# Designing a minibinder against a DUF6292 domain-containing protein

We begin with an 86-residue minibinder that had no reliably predicted way of sitting on its target, a DUF6292 domain-containing protein. All the structures and binding effects here were computed, and none was measured.

The target: MTDHREPLEHPDSWVDAARNYMTQSVHALLQRGLGIDRSWLDPSDPRDATVVLADTRALVWDEVTGWRIGRFGSGAQGVRTALEGAVHLGGGPLPPPAELARRVARGTAGPRREYRSYADSDGFDEVLRRY

The starting binder: DIERIVKNALGSIRRRLEGDNGGSKLRLLRILKSKRSIDERGRPVYTARLKLRRTRNGVSDTIEVRARFVHDEQYPRYYKLVEIEQ

The predicted pose of the binder on its target:
Amino acid sequence: MTDHREPLEHPDSWVDAARNYMTQSVHALLQRGLGIDRSWLDPSDPRDATVVLADTRALVWDEVTGWRIGRFGSGAQGVRTALEGAVHLGGGPLPPPAELARRVARGTAGPRREYRSYADSDGFDEVLRRY
Amino acid sequence: DIERIVKNALGSIRRRLEGDNGGSKLRLLRILKSKRSIDERGRPVYTARLKLRRTRNGVSDTIEVRARFVHDEQYPRYYKLVEIEQ
Repeated sequence: MTDHREPLEHPDSWVDAARNYMTQSVHALLQRGLGIDRSWLDPSDPRDATVVLADTRALVWDEVTGWRIGRFGSGAQGVRTALEGAVHLGGGPLPPPAELARRVARGTAGPRREYRSYADSDGFDEVLRRY
Repeated sequence: DIERIVKNALGSIRRRLEGDNGGSKLRLLRILKSKRSIDERGRPVYTARLKLRRTRNGVSDTIEVRARFVHDEQYPRYYKLVEIEQ
């Protein structure tokens, strides 16, 4: 299998809604000089995505808790990623990609928070799709 | 296998049962029955009867659904939910 820095289009359109945001986030990380090995979308519930860095760390995003970083333990498309020593980065469920990259570069840390009720109709999908 | 496929699809199941604005969280309690087959195009298919816990605003119930999953050729670990019946 060919590894992809940017996540491939996902056949479930609800999962695929995160693709552009994740692609822009990968680009922002690259602009800061962080090497990217591969990324992917899913699983769902919550929707999540993974970016594996070239330096053995990985970032995980999910639509409820936002971003976290740690050493890559295990994971693949379709398999929820396990991080060792995970630290949440803060910034909400959908920080701008440049802000995400800044937080990674600075080593910003915050508590785990559930920023969204998974069940609420809060317009999140509309915002996500506009990236 | 089928347990991973189902767990990865709980969001899709919820959306099919409740629509985009559904308020429930689903949990897999048990796979009551499952069958692997091949469709007319040669794609692997799972059909499963599932017992799910559905929770909304602290109130829970149990539902049974039948789900059909078809293997995706582009995403080789992904099985797309194509049918759900309560």

Each variant was made from the best design so far, which we will call the parent. Edits always refer to binder residues.

1. Introduced into the binder, E40→D and Y78→L lowered the predicted affinity. Both lay in loops: one shortened an acidic side chain, and the other replaced an aromatic ring with a branched hydrocarbon. Neither design could be placed reliably on the target, so contacts could not explain the loss.

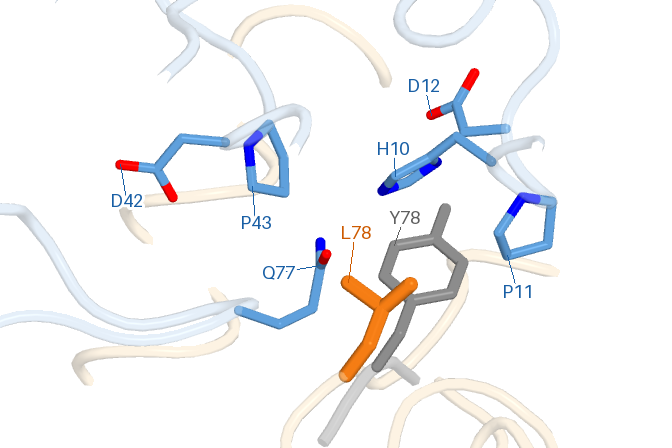
Y78→L near target H10 and P11, with the old side chain gray, the new one orange and target residues blue. Throughout, dashed lines are the polar contacts of just the one model drawn; some don't hold up in repeat predictions, and the text doesn't count them.

2. For S12→D with K80→N, the predicted affinity was compromised. The first helix gained a negative charge and the fourth strand lost a positive one. That may have suited an acidic target poorly, but there was still no dependable complex to inspect.

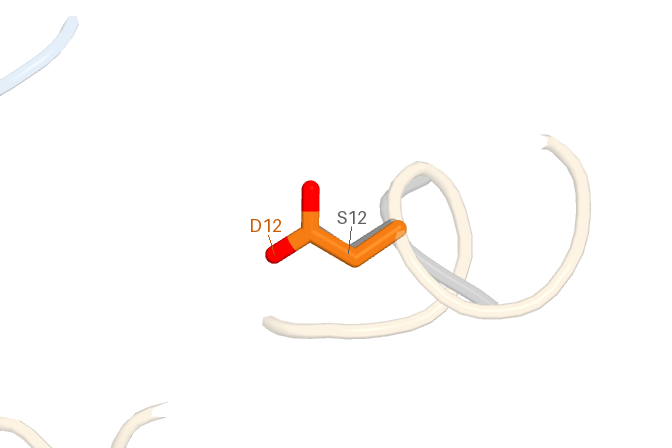
S12→D, with the old binder laid onto the new pose and no target residue close enough to draw.

3. With S12→A and N21→Y, the binder was predicted to bind better, and this variant became the parent. A defined complex now emerged. A12, in the first helix, grazed target D12, while the loop residue Y21 lay against target W14, A119, D120 and S121. Alanine may have steadied the helix and tyrosine may have added useful surface, but their contributions could not be separated.

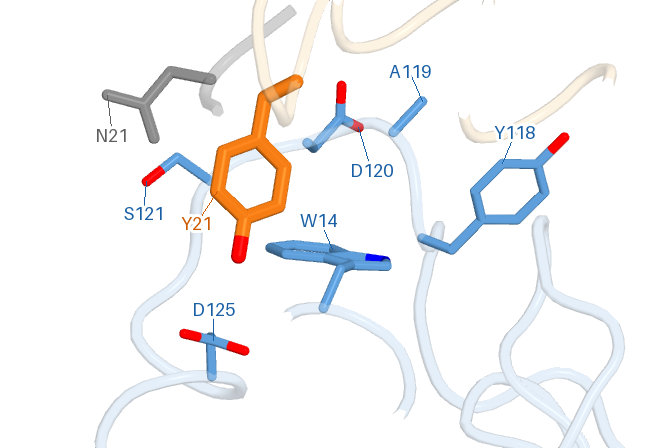
N21→Y beside target W14, A119, D120 and S121.

4. R15→S yielded a binder expected to grip less firmly than the parent. From the first helix, R15 had formed salt bridges with target D12 and D45, a hydrogen bond to target S44, and a contact with target W14. Serine offered neither the reach nor the charge, which probably explains why the defined placement was lost.

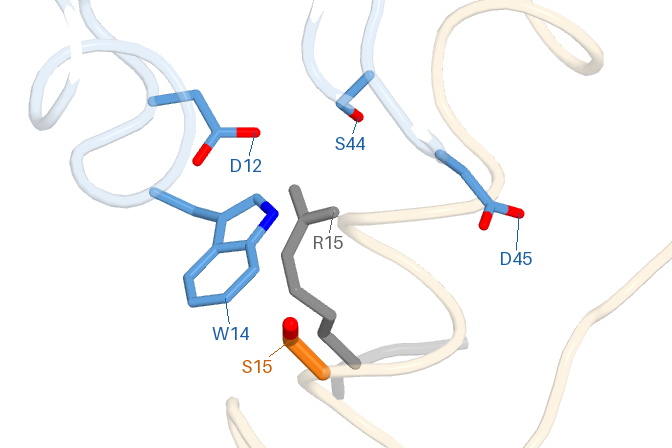
R15→S among target D12, W14, S44 and D45.

5. Together, Y21→D and Y75→K gave a much lower computed affinity. Y21 had lain by target W14, and Y75, also in a loop, had rested against target L8, H10, P11 and Q77 while hydrogen-bonding to the L8 backbone. With both rings exchanged for charges, the placement became uncertain. Either edit could have been responsible.

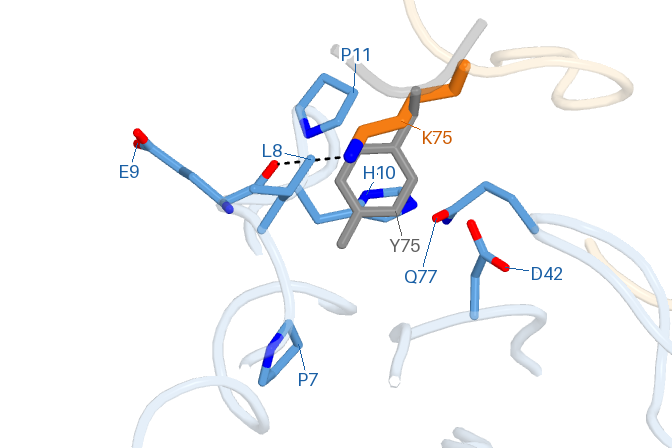
Y75→K near target L8, H10, P11 and Q77.

6. For Y21→M with Y78→Q, the modelled affinity was severely compromised. Y78 had leaned on target H10 and P11, and Y21 on the patch around target W14. Flexible side chains replaced both rings, and no reliable complex remained. Aromatic rings often stack well against proline, so losing Y78 plausibly contributed.

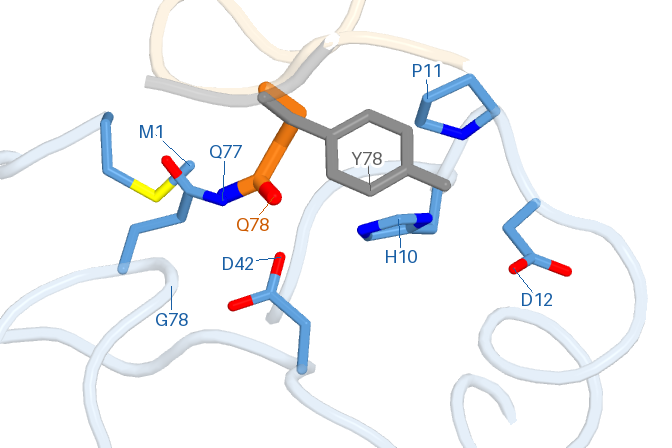
Y78→Q laid onto the parent's pose, near target H10, P11 and D12.

7. Once D20→P and G22→S were made, the binder was predicted to bind better, and both edits were carried forward. Local contacts changed little: P20 met target W14 as aspartate had, and S22, like glycine, only brushed target A119. Elsewhere, binder Q74 gained contact with target L8. Both edits restricted backbone freedom, so a better-organized loop is one possible explanation.

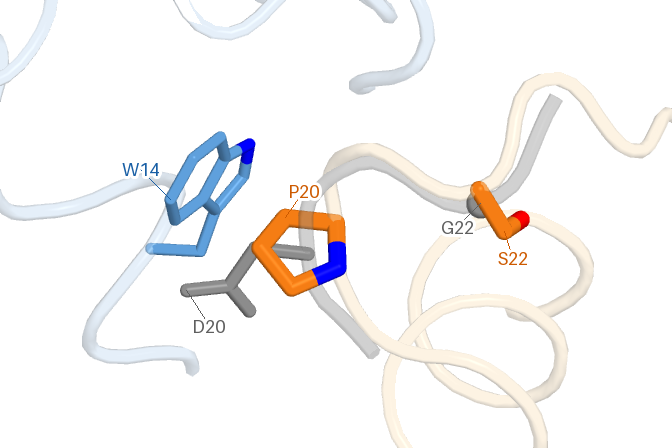
D20→P and G22→S with target W14.

8. R15→N with Y75→L yielded a far weaker predicted grip, and the binder had no dependable position. Asparagine could not reproduce arginine's salt bridges to target D12 and D45. Leucine was hydrophobic but lacked a hydroxyl to bond with the backbone of target L8. Separate parts of the interface were probably weakened at once.

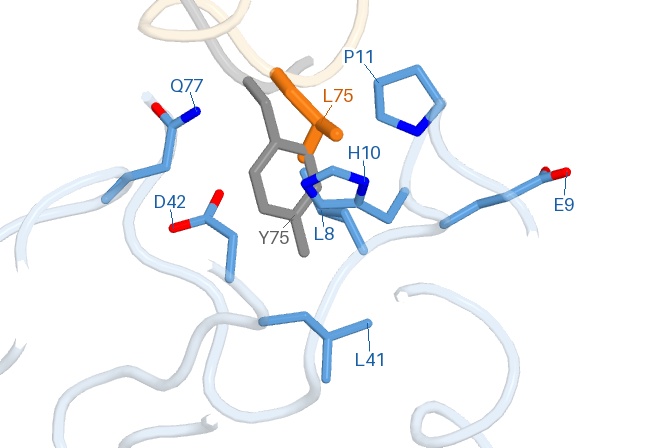
Y75→L laid onto the parent's pose, near target L8, H10, P11 and Q77.

9. Introducing K25→E and Y78→D sharply reduced the predicted affinity. K25, in the first strand, had skimmed target Y118, whereas E25 made no lasting contact. Y78 had lain against target H10, P11 and D12, hydrogen-bonding to the last. The binder now sat differently, with D78 bonding to target S117 and the Y118 backbone. These new bonds apparently did not compensate for the old arrangement.

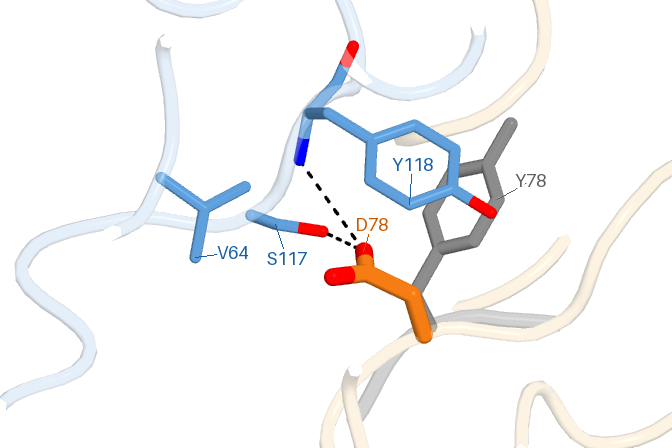
Y78→D near target S117 and Y118, with the old binder laid onto the new pose.

10. For R14→E with R15→Q, the computed affinity was badly compromised. Both helix arginines had paired with target D45, and R15 also with target D12. The edits reversed one charge and removed the other, leaving the complex ill-defined. Repulsion between the new glutamate and target D45 may have added to the loss.

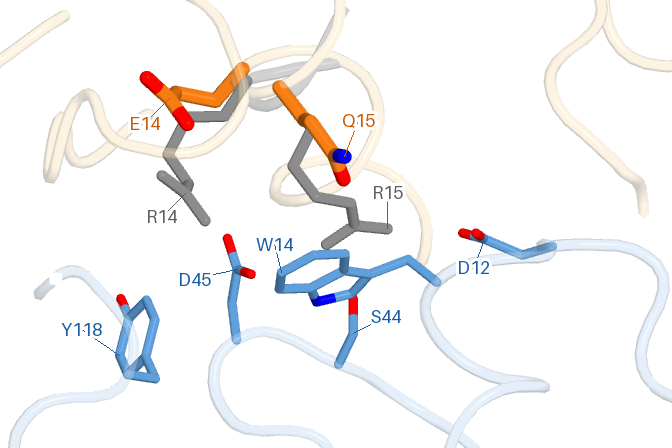
R14→E and R15→Q laid onto the parent's pose, near target D12, W14 and D45.

11. With R15→L alone, the binder was expected to bind far worse, and it could no longer be placed reliably. Leucine could in principle lie against target W14, but it could not replace the bonds to target D12, S44 and D45. This site seemed to need arginine's polar end as well as its hydrocarbon stem.

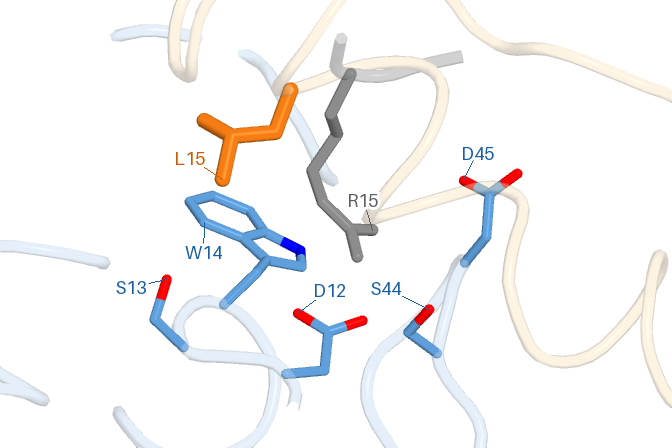
R15→L among target D12, W14, S44 and D45.

12. Y21→N yielded a binder predicted to grip more firmly, and this return to the starting residue became the parent. N21 kept contact with target D120 and S121 but gave up W14 and A119, and binder Q74 left target L8. In exchange, binder R14 reached target A119, binder S22 formed a backbone-to-backbone hydrogen bond with that same alanine, and binder K25 bonded to target S117. The smaller side chain may have let the loop settle closer.

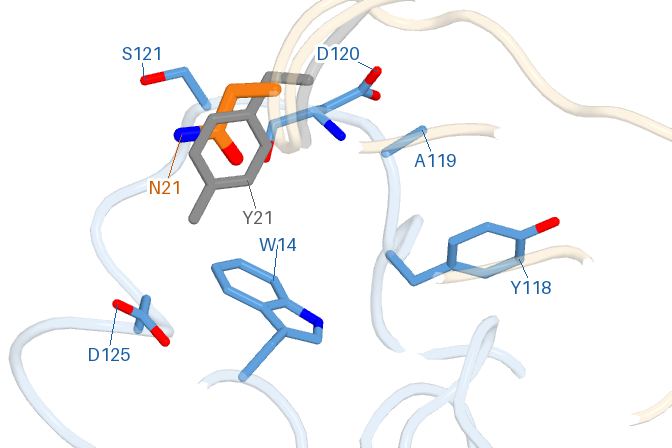
Y21→N beside target W14, A119, D120 and S121.

13. Introduced together, R4→K and Y78→K gave a much poorer modelled affinity, with no trustworthy placement. R4, in the first helix, had only glancing contact with target G78 and V79, and lysine preserved its charge. Removing the binder's ring from target H10 and P11 therefore looked the likelier cause, though it was not isolated.

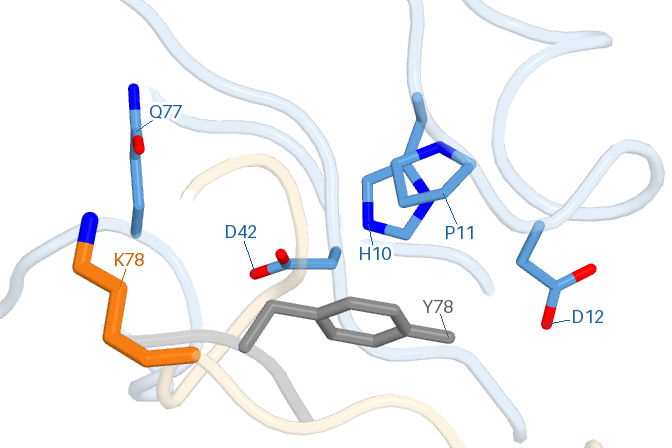
Y78→K laid onto the parent's pose, near target H10, P11 and D12.

14. For E18→V with D72→H, the predicted affinity was essentially unaltered, and the parent was kept. Neither glutamate nor valine at helix position 18 engaged the target consistently. In the loop, H72 rested against target P11 as D72 had, suggesting that this contact did not require a negative charge.

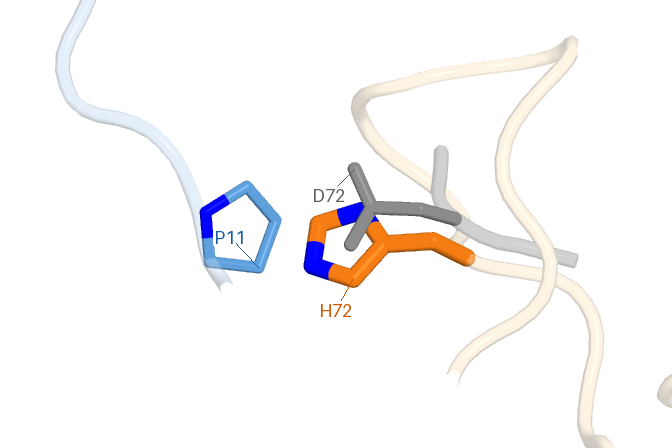
D72→H beside target P11.

15. When P20→D and G23→N were made, the binder was predicted to bind far worse. It shifted: D20 retained contact with target W14 and added a hydrogen bond to target S13 and a salt bridge to target R129. However, position 23 lost its backbone bond to target A119, binder R14 left target Y118 and A119, and binder N21 left target D120. The loop's shape probably mattered more than the added bonds.

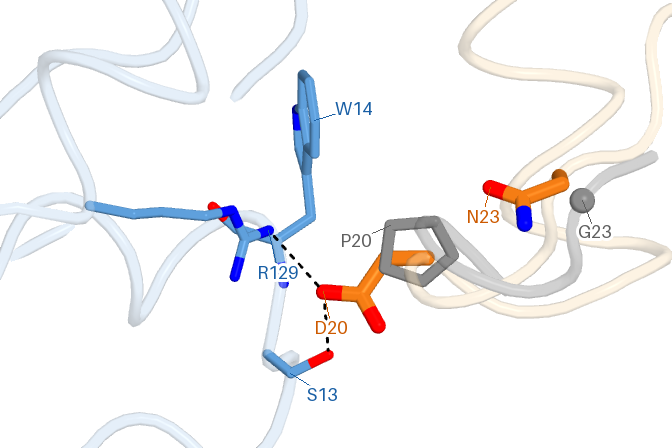
P20→D and G23→N with target S13, W14 and R129, the old binder laid onto the new pose.

16. L10→R with R14→L yielded a much looser computed grip. In the first helix, L10 had just reached target D45, while R14 had paired with it and lain against target Y118 and A119. Neither replacement held a contact. As the binder shifted, its N8 lost target P43 and the G78 backbone, and its R15 lost the bridge to target D12. An arginine one turn away apparently could not substitute for R14.

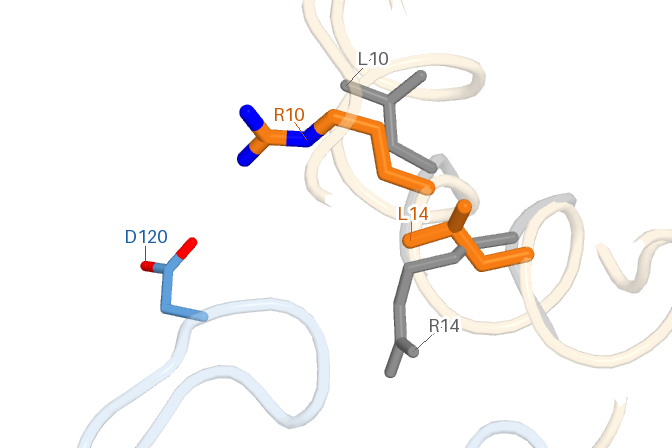
L10→R and R14→L with target D120, the old binder laid onto the new pose.

17. Introducing R4→L and G23→P greatly lowered the expected affinity. L4 lost the faint contact with target G78 and V79, and P23 lost the backbone bond to target A119. Binder R14 and S22 also lost interactions with that alanine, and binder N21 left target D120. New contacts from binder Q74 to target L8 and binder K80 to target P11 did not compensate. Proline, rigid and lacking an amide hydrogen, plausibly disrupted the loop.

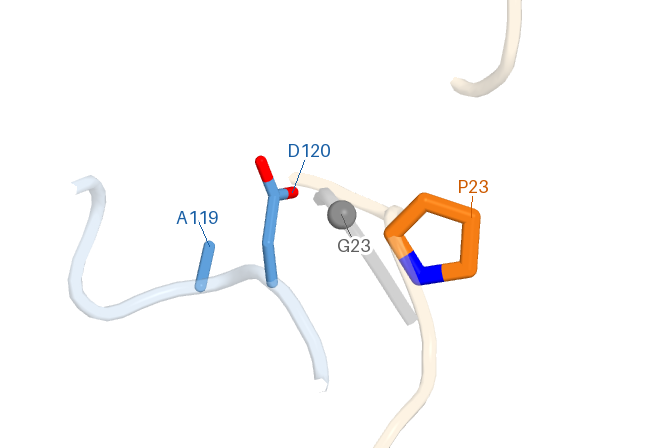
G23→P beside target A119 and D120.

18. For R14→N with R15→K, the predicted affinity was heavily compromised, and the placement became uncertain. Asparagine removed a charge facing target D45. Lysine kept its charge but lacked arginine's broad, flat end, which may be needed to span target D12, S44 and D45. Because both changed, lysine's own effect remained unknown.

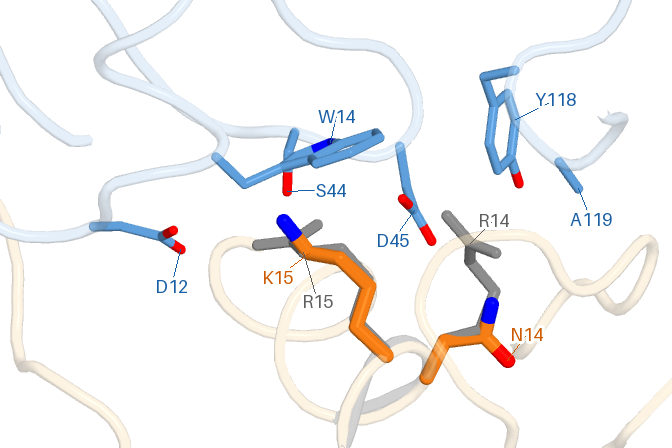
R14→N and R15→K laid onto the parent's pose, near target D12, S44, D45 and Y118.

19. With L10→F and R15→V, the binder was predicted to bind far worse, with no well-defined complex. L10 had been marginal to target D45, whereas R15 had engaged target D12, W14, S44 and D45. Given the earlier single edits, losing that arginine probably sufficed, although the bulkier phenylalanine may have contributed.

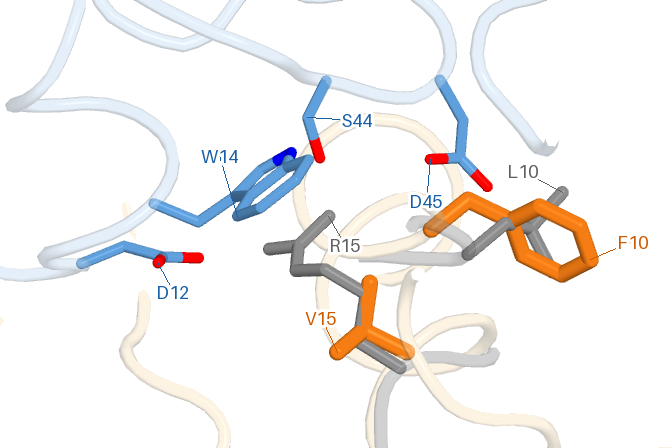
L10→F and R15→V laid onto the parent's pose, near target D12, W14, S44 and D45.

The best design was variant 12, which differed from the start by S12→A, D20→P and G22→S. It had a confidently modelled interface and far better predicted binding than the starting binder.

Its sequence: DIERIVKNALGAIRRRLEGPNSGSKLRLLRILKSKRSIDERGRPVYTARLKLRRTRNGVSDTIEVRARFVHDEQYPRYYKLVEIEQ

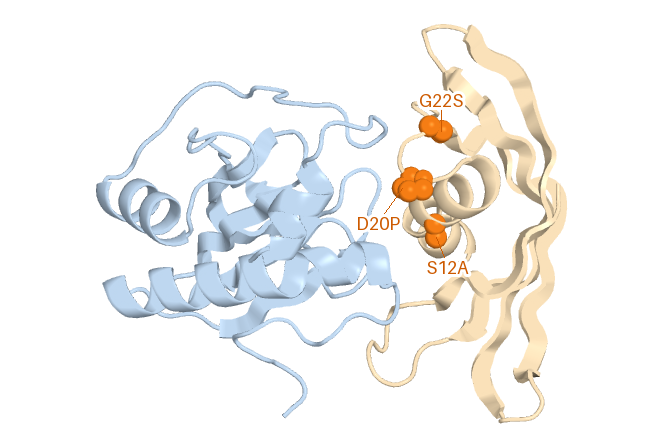
The final complex, with the target pale blue, the binder pale orange and side chains differing from the start as orange spheres.

So what did this target want? Most clearly, the predictions favored arginine at binder position 15, spanning target D12, W14, S44 and D45; serine and leucine each weakened predicted binding on their own. They also favored R14 against target D45, and tyrosines at binder positions 75 and 78 around target H10 and P11, although that evidence came from paired edits. Binder N8, R77 and K80 supplied surrounding contacts, and position 72 accepted aspartate or histidine.

Along target S117 to S121, the predictions favored compact loop residues, with binder N21, S22 and G23 lying close and the last two bonding through their backbones. Binder P20 against target W14 and binder K25 against target S117 flanked them. The changes to avoid were those that removed the helix arginines, replaced the tyrosines at 75 and 78, or pulled this loop away from target A119, even when new contacts formed elsewhere.